# A minibinder against a HotDog ACOT-type domain

The starting design was a 67-residue minibinder set against the strands and neighbouring loops of a HotDog ACOT-type domain-containing protein from Planctomycetia. All structures and binding effects described here were inferred by computation, not observed.

Target sequence: MSEPTQPYIAVQVPMMPRDTNRHGTIFGGVLLSYIDLAGAITAQRELQLRGGNPKASFVTVAINRVEFKKPVLVGDVVRFETSVVRVGRTSMTVHIEVYAERGADTIHVTSAEGVFVGVDLSTPERKPVELFPKA

Starting binder: MAFPGRMKTEEAARESARQILKALAEDGISVVLYFKLKLKGEDYIYAYRRNPETGEAELVARYRRRQ

The two are predicted to dock like this:
Amino acid sequence: MSEPTQPYIAVQVPMMPRDTNRHGTIFGGVLLSYIDLAGAITAQRELQLRGGNPKASFVTVAINRVEFKKPVLVGDVVRFETSVVRVGRTSMTVHIEVYAERGADTIHVTSAEGVFVGVDLSTPERKPVELFPKA
Amino acid sequence: MAFPGRMKTEEAARESARQILKALAEDGISVVLYFKLKLKGEDYIYAYRRNPETGEAELVARYRRRQ
Repeated sequence: MSEPTQPYIAVQVPMMPRDTNRHGTIFGGVLLSYIDLAGAITAQRELQLRGGNPKASFVTVAINRVEFKKPVLVGDVVRFETSVVRVGRTSMTVHIEVYAERGADTIHVTSAEGVFVGVDLSTPERKPVELFPKA
Repeated sequence: MAFPGRMKTEEAARESARQILKALAEDGISVVLYFKLKLKGEDYIYAYRRNPETGEAELVARYRRRQ
């Protein structure tokens, strides 16, 4: 039913020395935090583009299939390309591809899949809400 | 905030987990859901799975963060 959307560049950032170990390789945790951010940005963007529920705030419930196949180095410009691959009643699934641009080379770093649920942050339990309620 | 912020009580976390896991199950998604709690001055991570027979959130792991 749901078709993947066209890729969107949700995040593009240069890798800084503060994000690395002493050998110039970027910490995997830094990359994971950008993957999370890219997915959340994409989910929120898709909600807005479709005229969805303004009360919904996306929280991450899973990030799957992360395997860092190649190291990322200081000075790389890392691009997080996303697409929405599923829209449910309360959730979105976002596919994230991670590329490092190094001079003339493009390096495929990893693929990831994030699951995000729309919740109402104004409640103590942060209850899930419908992304597209009937008017 | 990280994953949906800190919960003040285990009861609140379990109820939030129950509702989120139910909503995800209705979307065809099965996951283990992680919550951060601060209980008696200690930081914990509680992990919940949906019990398919009862619909309740089952605590399947608890981790104390020592930092």

The binder's first helix supplied much of the interface. Its Q19, I20 and A23 gathered around target P128, L24 rested on target V61, and E26 and D27 met the target loop containing R89. Ahead of the helix, binder F3 and P4 lay against target V59. Each round substituted residues in the incumbent, the best binder so far.

## Round 1: F3H

Variant F3H had lower predicted affinity than the starting design. Phenylalanine had covered target V59, T60 and V61, whereas histidine only grazed T60. Although binder L24 gained target V117, the smaller, more polar ring probably suited this valine-rich strand less well.

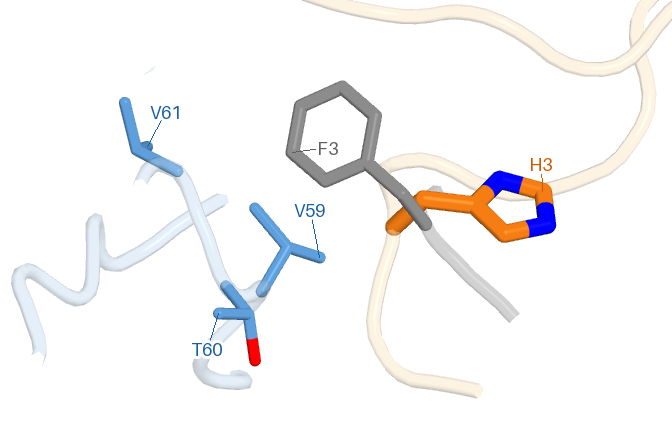
F3H beside target V59, T60 and V61, with the old side chain gray, the new one orange and target residues blue. Each close-up shows one of several predicted models, with close polar atoms joined by dashes; the text counts only contacts that most of the models share.

## Round 2: M7Y+A61S

For M7Y+A61S, computed affinity improved, and this variant became the incumbent. Tyrosine, like methionine, only brushed target P124, E125 and R126, while binder position 61, on the third strand, made no lasting target contact. Binder L24 gained target V117, and binder S16 stopped packing against target E125. These shifts did not clearly explain the gain, and neither substitution could be credited alone.

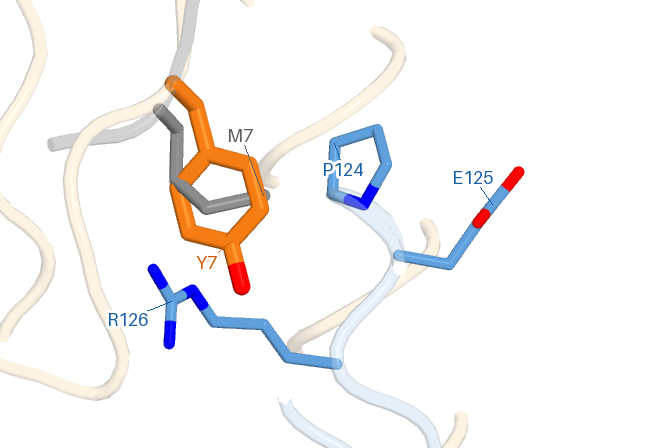
M7Y beside target P124, E125 and R126.

## Round 3: A23W+L24F

The bottom line on A23W+L24F was far poorer predicted binding. In the helix, A23 had fitted against target T90 and P128, and L24 against target V61 and V117. With both enlarged, the binder could not be placed reliably, suggesting crowding at one or both sites.

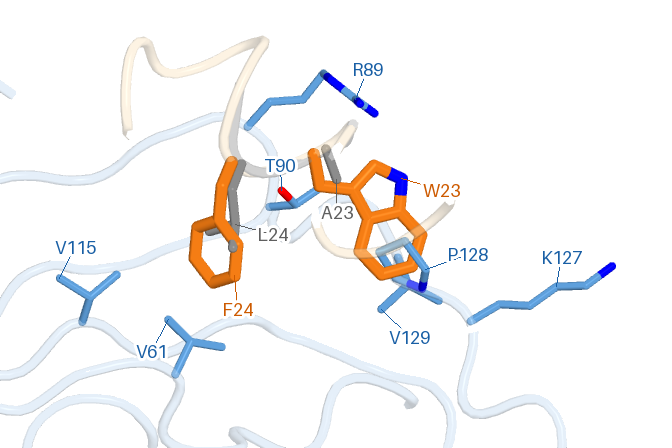
A23W+L24F laid onto the earlier pose, with target V61, T90, V115 and P128.

## Round 4: F3V+Q19T

When it came to F3V+Q19T, modelled binding got worse. Valine preserved the loop's contact with target V59. In the helix, threonine kept target P128 but lost K127, which glutamine had reached. Either shortened side chain could have been responsible.

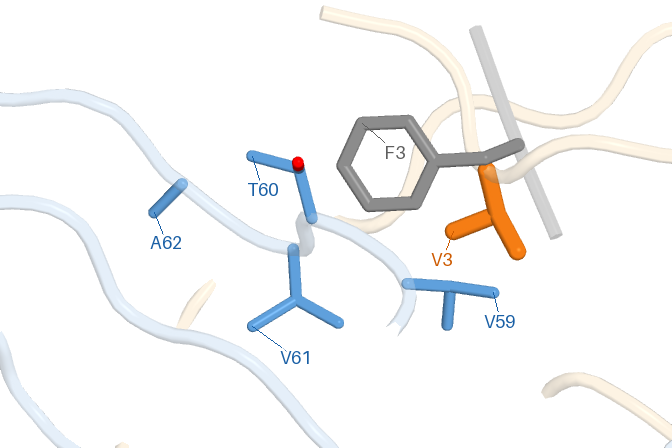
F3V beside target V59, T60, V61 and A62.

## Round 5: F3Y+P4K

In summary, F3Y+P4K was a predicted setback. Tyrosine left target V59 and merely skimmed T60. Lysine lay against target V59 and V61, but proline's backbone hydrogen bond to target R126 was gone. Removing the rigid proline may have loosened the loop, though its effect was not isolated.

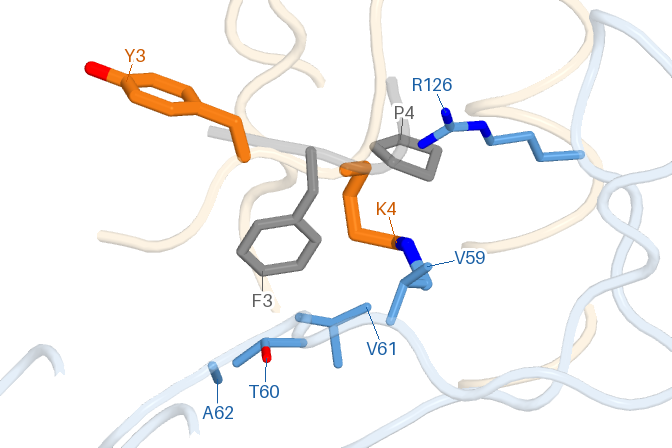
F3Y+P4K beside target V59, T60, V61 and R126.

## Round 6: L24D

Variant L24D had far lower predicted affinity than the incumbent, and no dependable pose emerged. Leucine had joined the helix to target V61 and V117. Aspartate presumably paid heavily to shed water beside valines that offered its charge no partner.

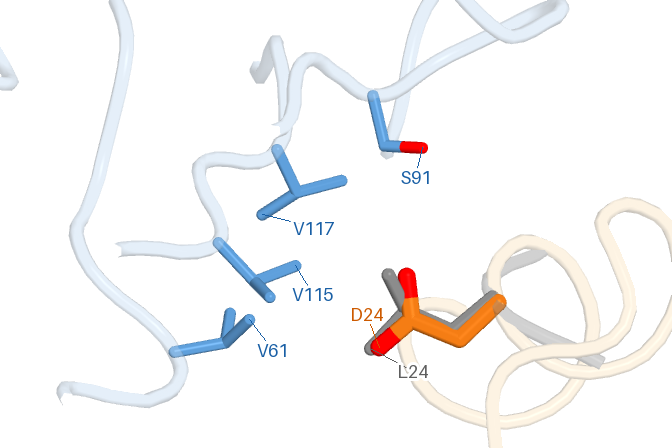
L24D laid onto the earlier pose, with target V61, S91, V115 and V117.

## Round 7: G5E

For G5E, computed affinity declined. Glutamate leaned on target R126, which the loop glycine had scarcely reached, but formed no salt bridge, and binder P4 lost target V59. The loop may have depended on glycine's backbone freedom to seat its neighbours.

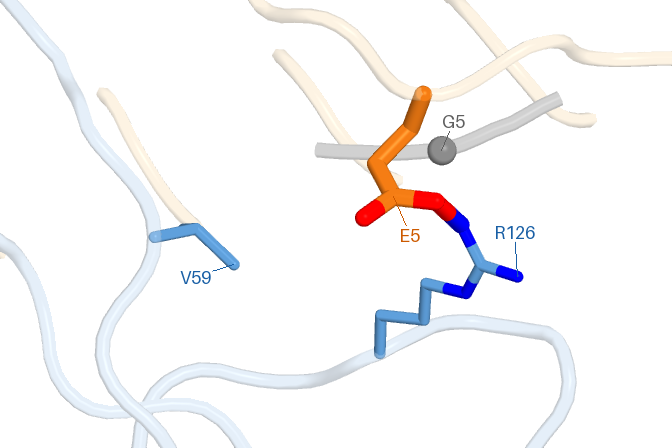
G5E beside target V59 and R126.

## Round 8: L24E

The verdict on L24E was much poorer predicted binding, with the binder's placement left uncertain. Glutamate's extra length over aspartate brought no rescue, supporting the inference that the patch formed by target V61 and V117 disfavored a buried negative charge.

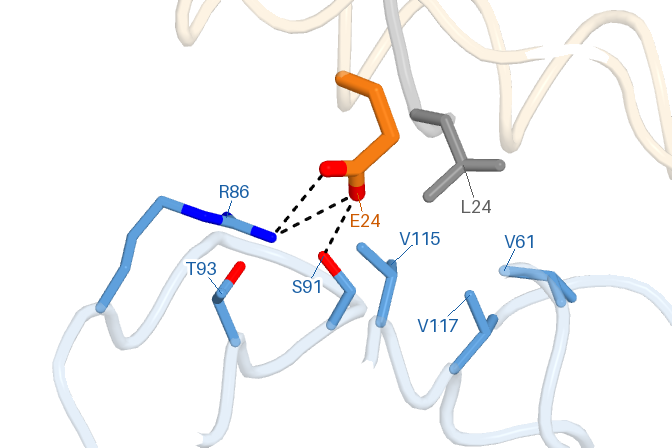
L24E with target V61, R86, V115 and V117.

## Round 9: F3Q

With F3Q, modelled binding to the target got worse. Phenylalanine's packing against target V59 gave way to glancing contact with V59 and T60. Like histidine, polar glutamine seemed a poor replacement for a hydrophobic ring.

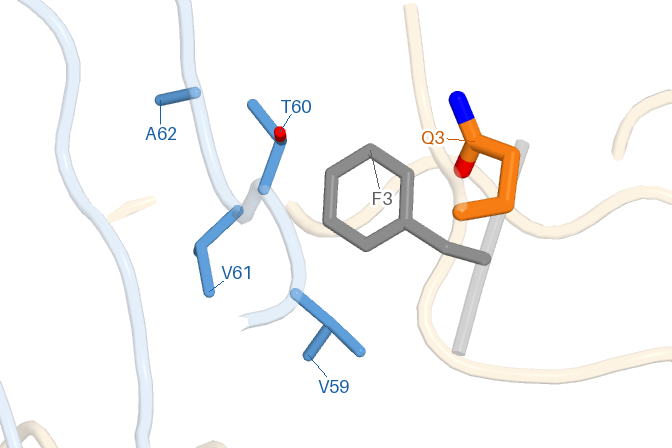
F3Q beside target V59, T60, V61 and A62.

## Round 10: D27Q

Overall, D27Q was a large predicted setback and yielded no trustworthy pose. At the helix's end, aspartate had hydrogen-bonded to the backbone of target R89, T90 and S91 and to the T90 and S91 side chains, while its own backbone bonded to target R86. A longer, neutral amide probably could not reproduce this close fit.

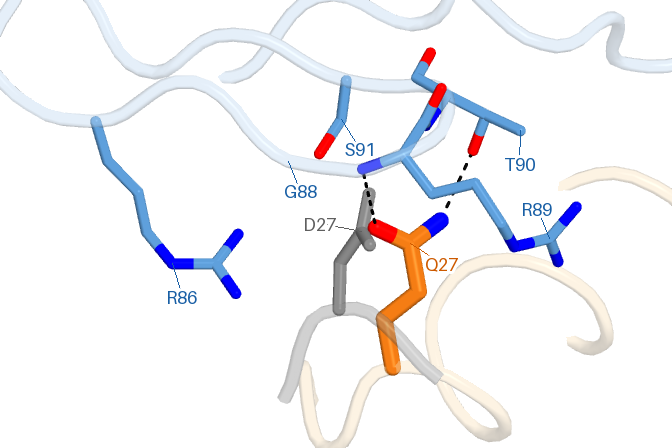
D27Q with target R86, G88, R89, T90 and S91.

## Round 11: D27H

Variant D27H had far lower computed affinity than the incumbent and found no convincing position. A compact carboxylate can accept hydrogen bonds from several directions, and histidine's bulkier ring apparently could not do the same along target R89 to S91.

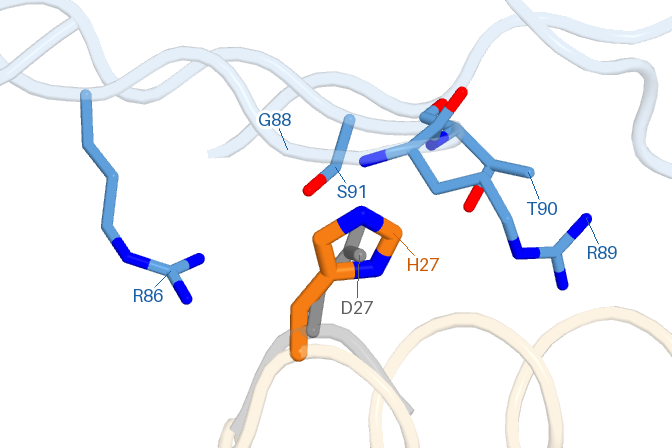
D27H laid onto the earlier pose, with target R86 and G88 through S91.

## Round 12: F3R+D27G

For F3R+D27G, predicted affinity declined sharply, and the pose became unreliable. Arginine put a charge where phenylalanine had met target V59, while glycine removed the carboxylate held by target R89 to S91. Both were plausibly harmful, but their shares could not be separated.

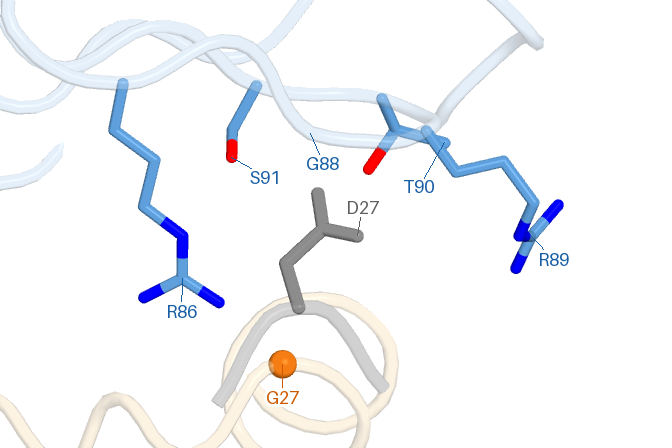
D27G with target R86, G88, R89, T90 and S91.

## Round 13: A23Y

The bottom line on A23Y was poorer predicted binding. Tyrosine kept alanine's contacts with target T90 and P128 and added R89, and the binder's opening loop gained contacts too. However, binder Q19 lost target K127, binder L24 lost target V61, and binder D27 lost its bond to the target T90 side chain. The large ring probably nudged the helix from its seat.

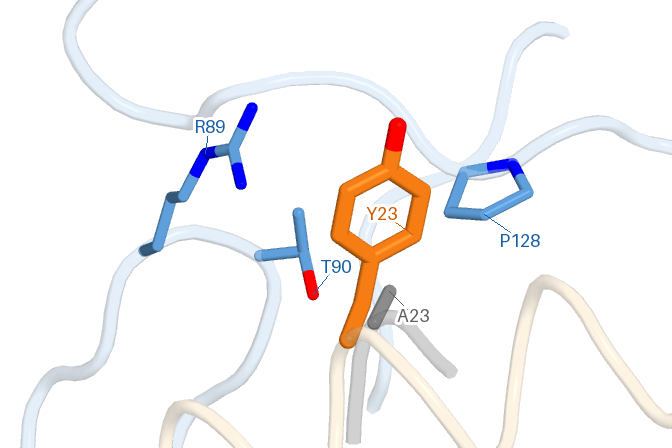
A23Y beside target R89, T90 and P128.

## Round 14: Y7F+I29T

When it came to Y7F+I29T, modelled binding got much worse. Position 7, already peripheral, retained only a faint contact with target P124. Just past the helix, threonine kept isoleucine's contact with target V115 and added a hydrogen bond to target R86. Polarity beside the valine may have been costly, but the contacts did not explain so large a drop or identify which substitution caused it.

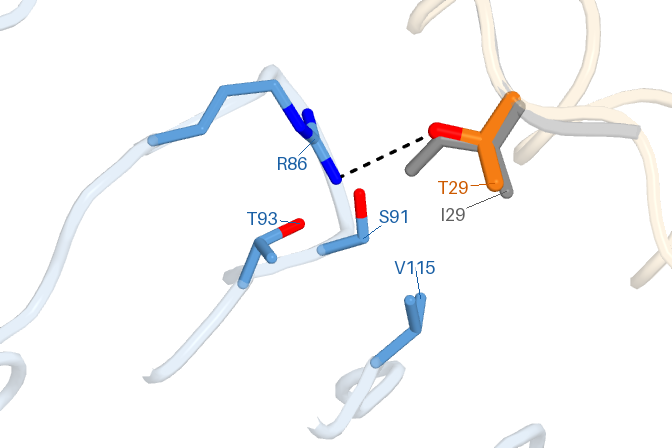
I29T beside target R86, S91, T93 and V115.

## Round 15: M1P

In summary, M1P was predicted to be neutral, and it was not carried forward. Methionine had grazed target I63, whereas proline settled against target D36. The exchange suggested that the binder's first residue contributed little.

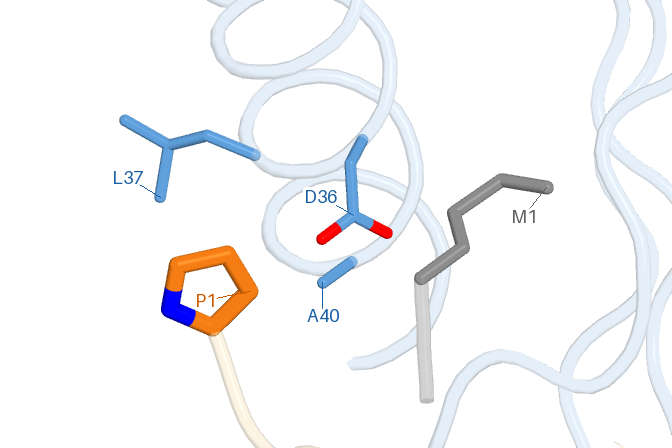
M1P with target D36, L37 and A40, the old binder laid onto the new pose.

## Round 16: I20V

Variant I20V had higher predicted affinity than the incumbent and replaced it. Valine kept isoleucine's contact with target P128 and added V117, while binder F3 gained target V119 and R126. Trimming one carbon while staying hydrophobic may have let the helix and opening loop settle closer.

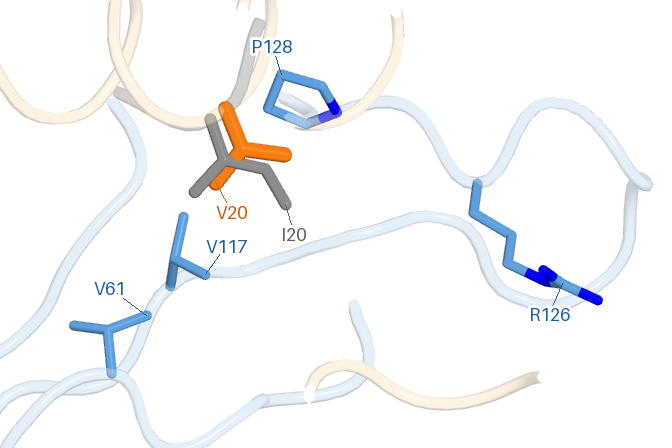
I20V beside target V61, V117, R126 and P128.

## Round 17: G5F+Y34L

For G5F+Y34L, computed affinity fell steeply. Phenylalanine reached target L121 and R126, but binder F3 and V20 lost the contacts they had just gained. Position 34, on the binder's first strand, had no persistent target contact before or after. A distorted loop, a disturbed binder fold or both could have been the cause.

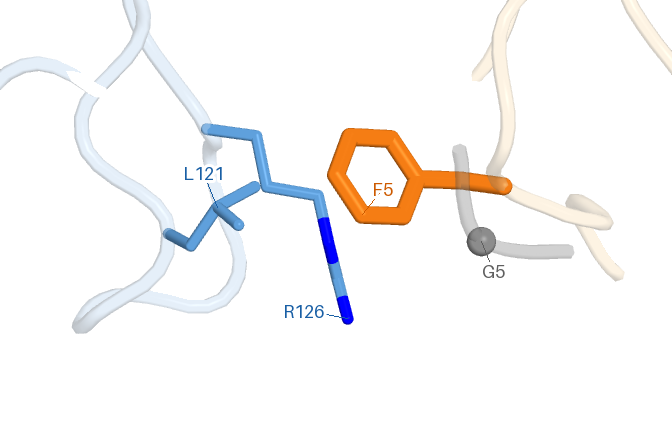
G5F beside target L121 and R126.

## Round 18: F3Y+A23G

The verdict on F3Y+A23G was poorer predicted binding. Tyrosine kept phenylalanine's contacts and added target V61 and a hydrogen bond to the target R126 backbone. Glycine, however, gave up alanine's packing against target T90 and P128. Binder Q19 also lost target K127 and P128, and binder V20 lost target V117. Losses along the helix seemed to outweigh gains in the loop, although neither substitution was tested alone.

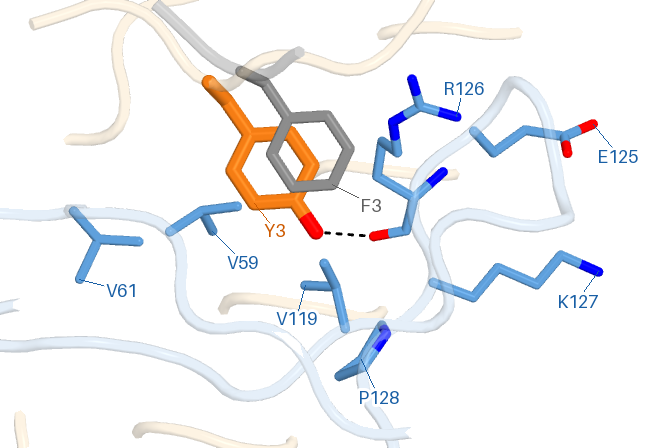
F3Y with target V59, V61, V119 and R126.

## Round 19: R66P

With R66P, modelled binding stayed about where it was, and the incumbent was retained. Neither residue engaged the target steadily from the binder's tail. Binder F3 lost target V119 at no evident cost.

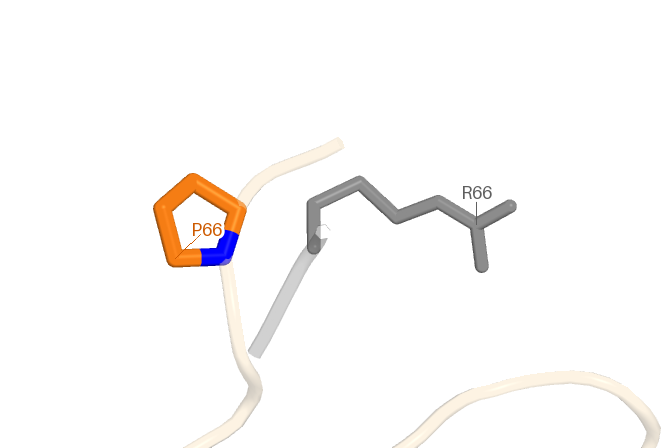
R66P, the old binder laid onto the new pose, with no target residue near enough to draw.

## The final design and the target's preferences

The best design came from round 16 and carried M7Y+I20V+A61S. Its predicted binding was far better than the starting design's, and its interface was modelled with confidence.

Final binder: MAFPGRYKTEEAARESARQVLKALAEDGISVVLYFKLKLKGEDYIYAYRRNPETGEAELVSRYRRRQ

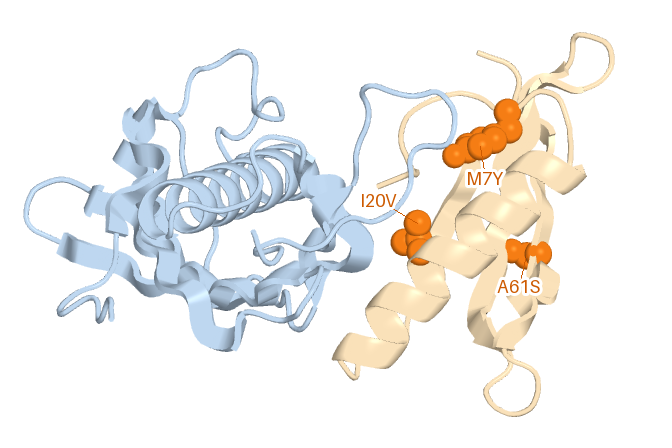
The final complex, with the target pale blue, the binder pale orange and the M7Y+I20V+A61S side chains as orange spheres.

The predictions favored a helix with a polar anchor beside a closely fitted hydrophobic face. The anchor was binder D27, hydrogen-bonded along target R89 to S91, with binder E26 forming a salt bridge to target R89. The face did best with leucine at 24 against target V61 and V117, valine at 20 against target V117 and P128, and alanine at 23 against target T90 and P128. In the opening loop, the favored residues were phenylalanine at 3, spanning target V59, V119 and R126, and flexible glycine at 5. Binder P4, Q19 and I29 also appeared worth keeping, though each was changed only alongside another residue.

The predictions argued most clearly against replacing binder D27 or placing an acid at 24, and also against bulky aromatics at 23 and polar replacements at 3. Added contacts brought no expected benefit when they came at the expense of the helix's fit.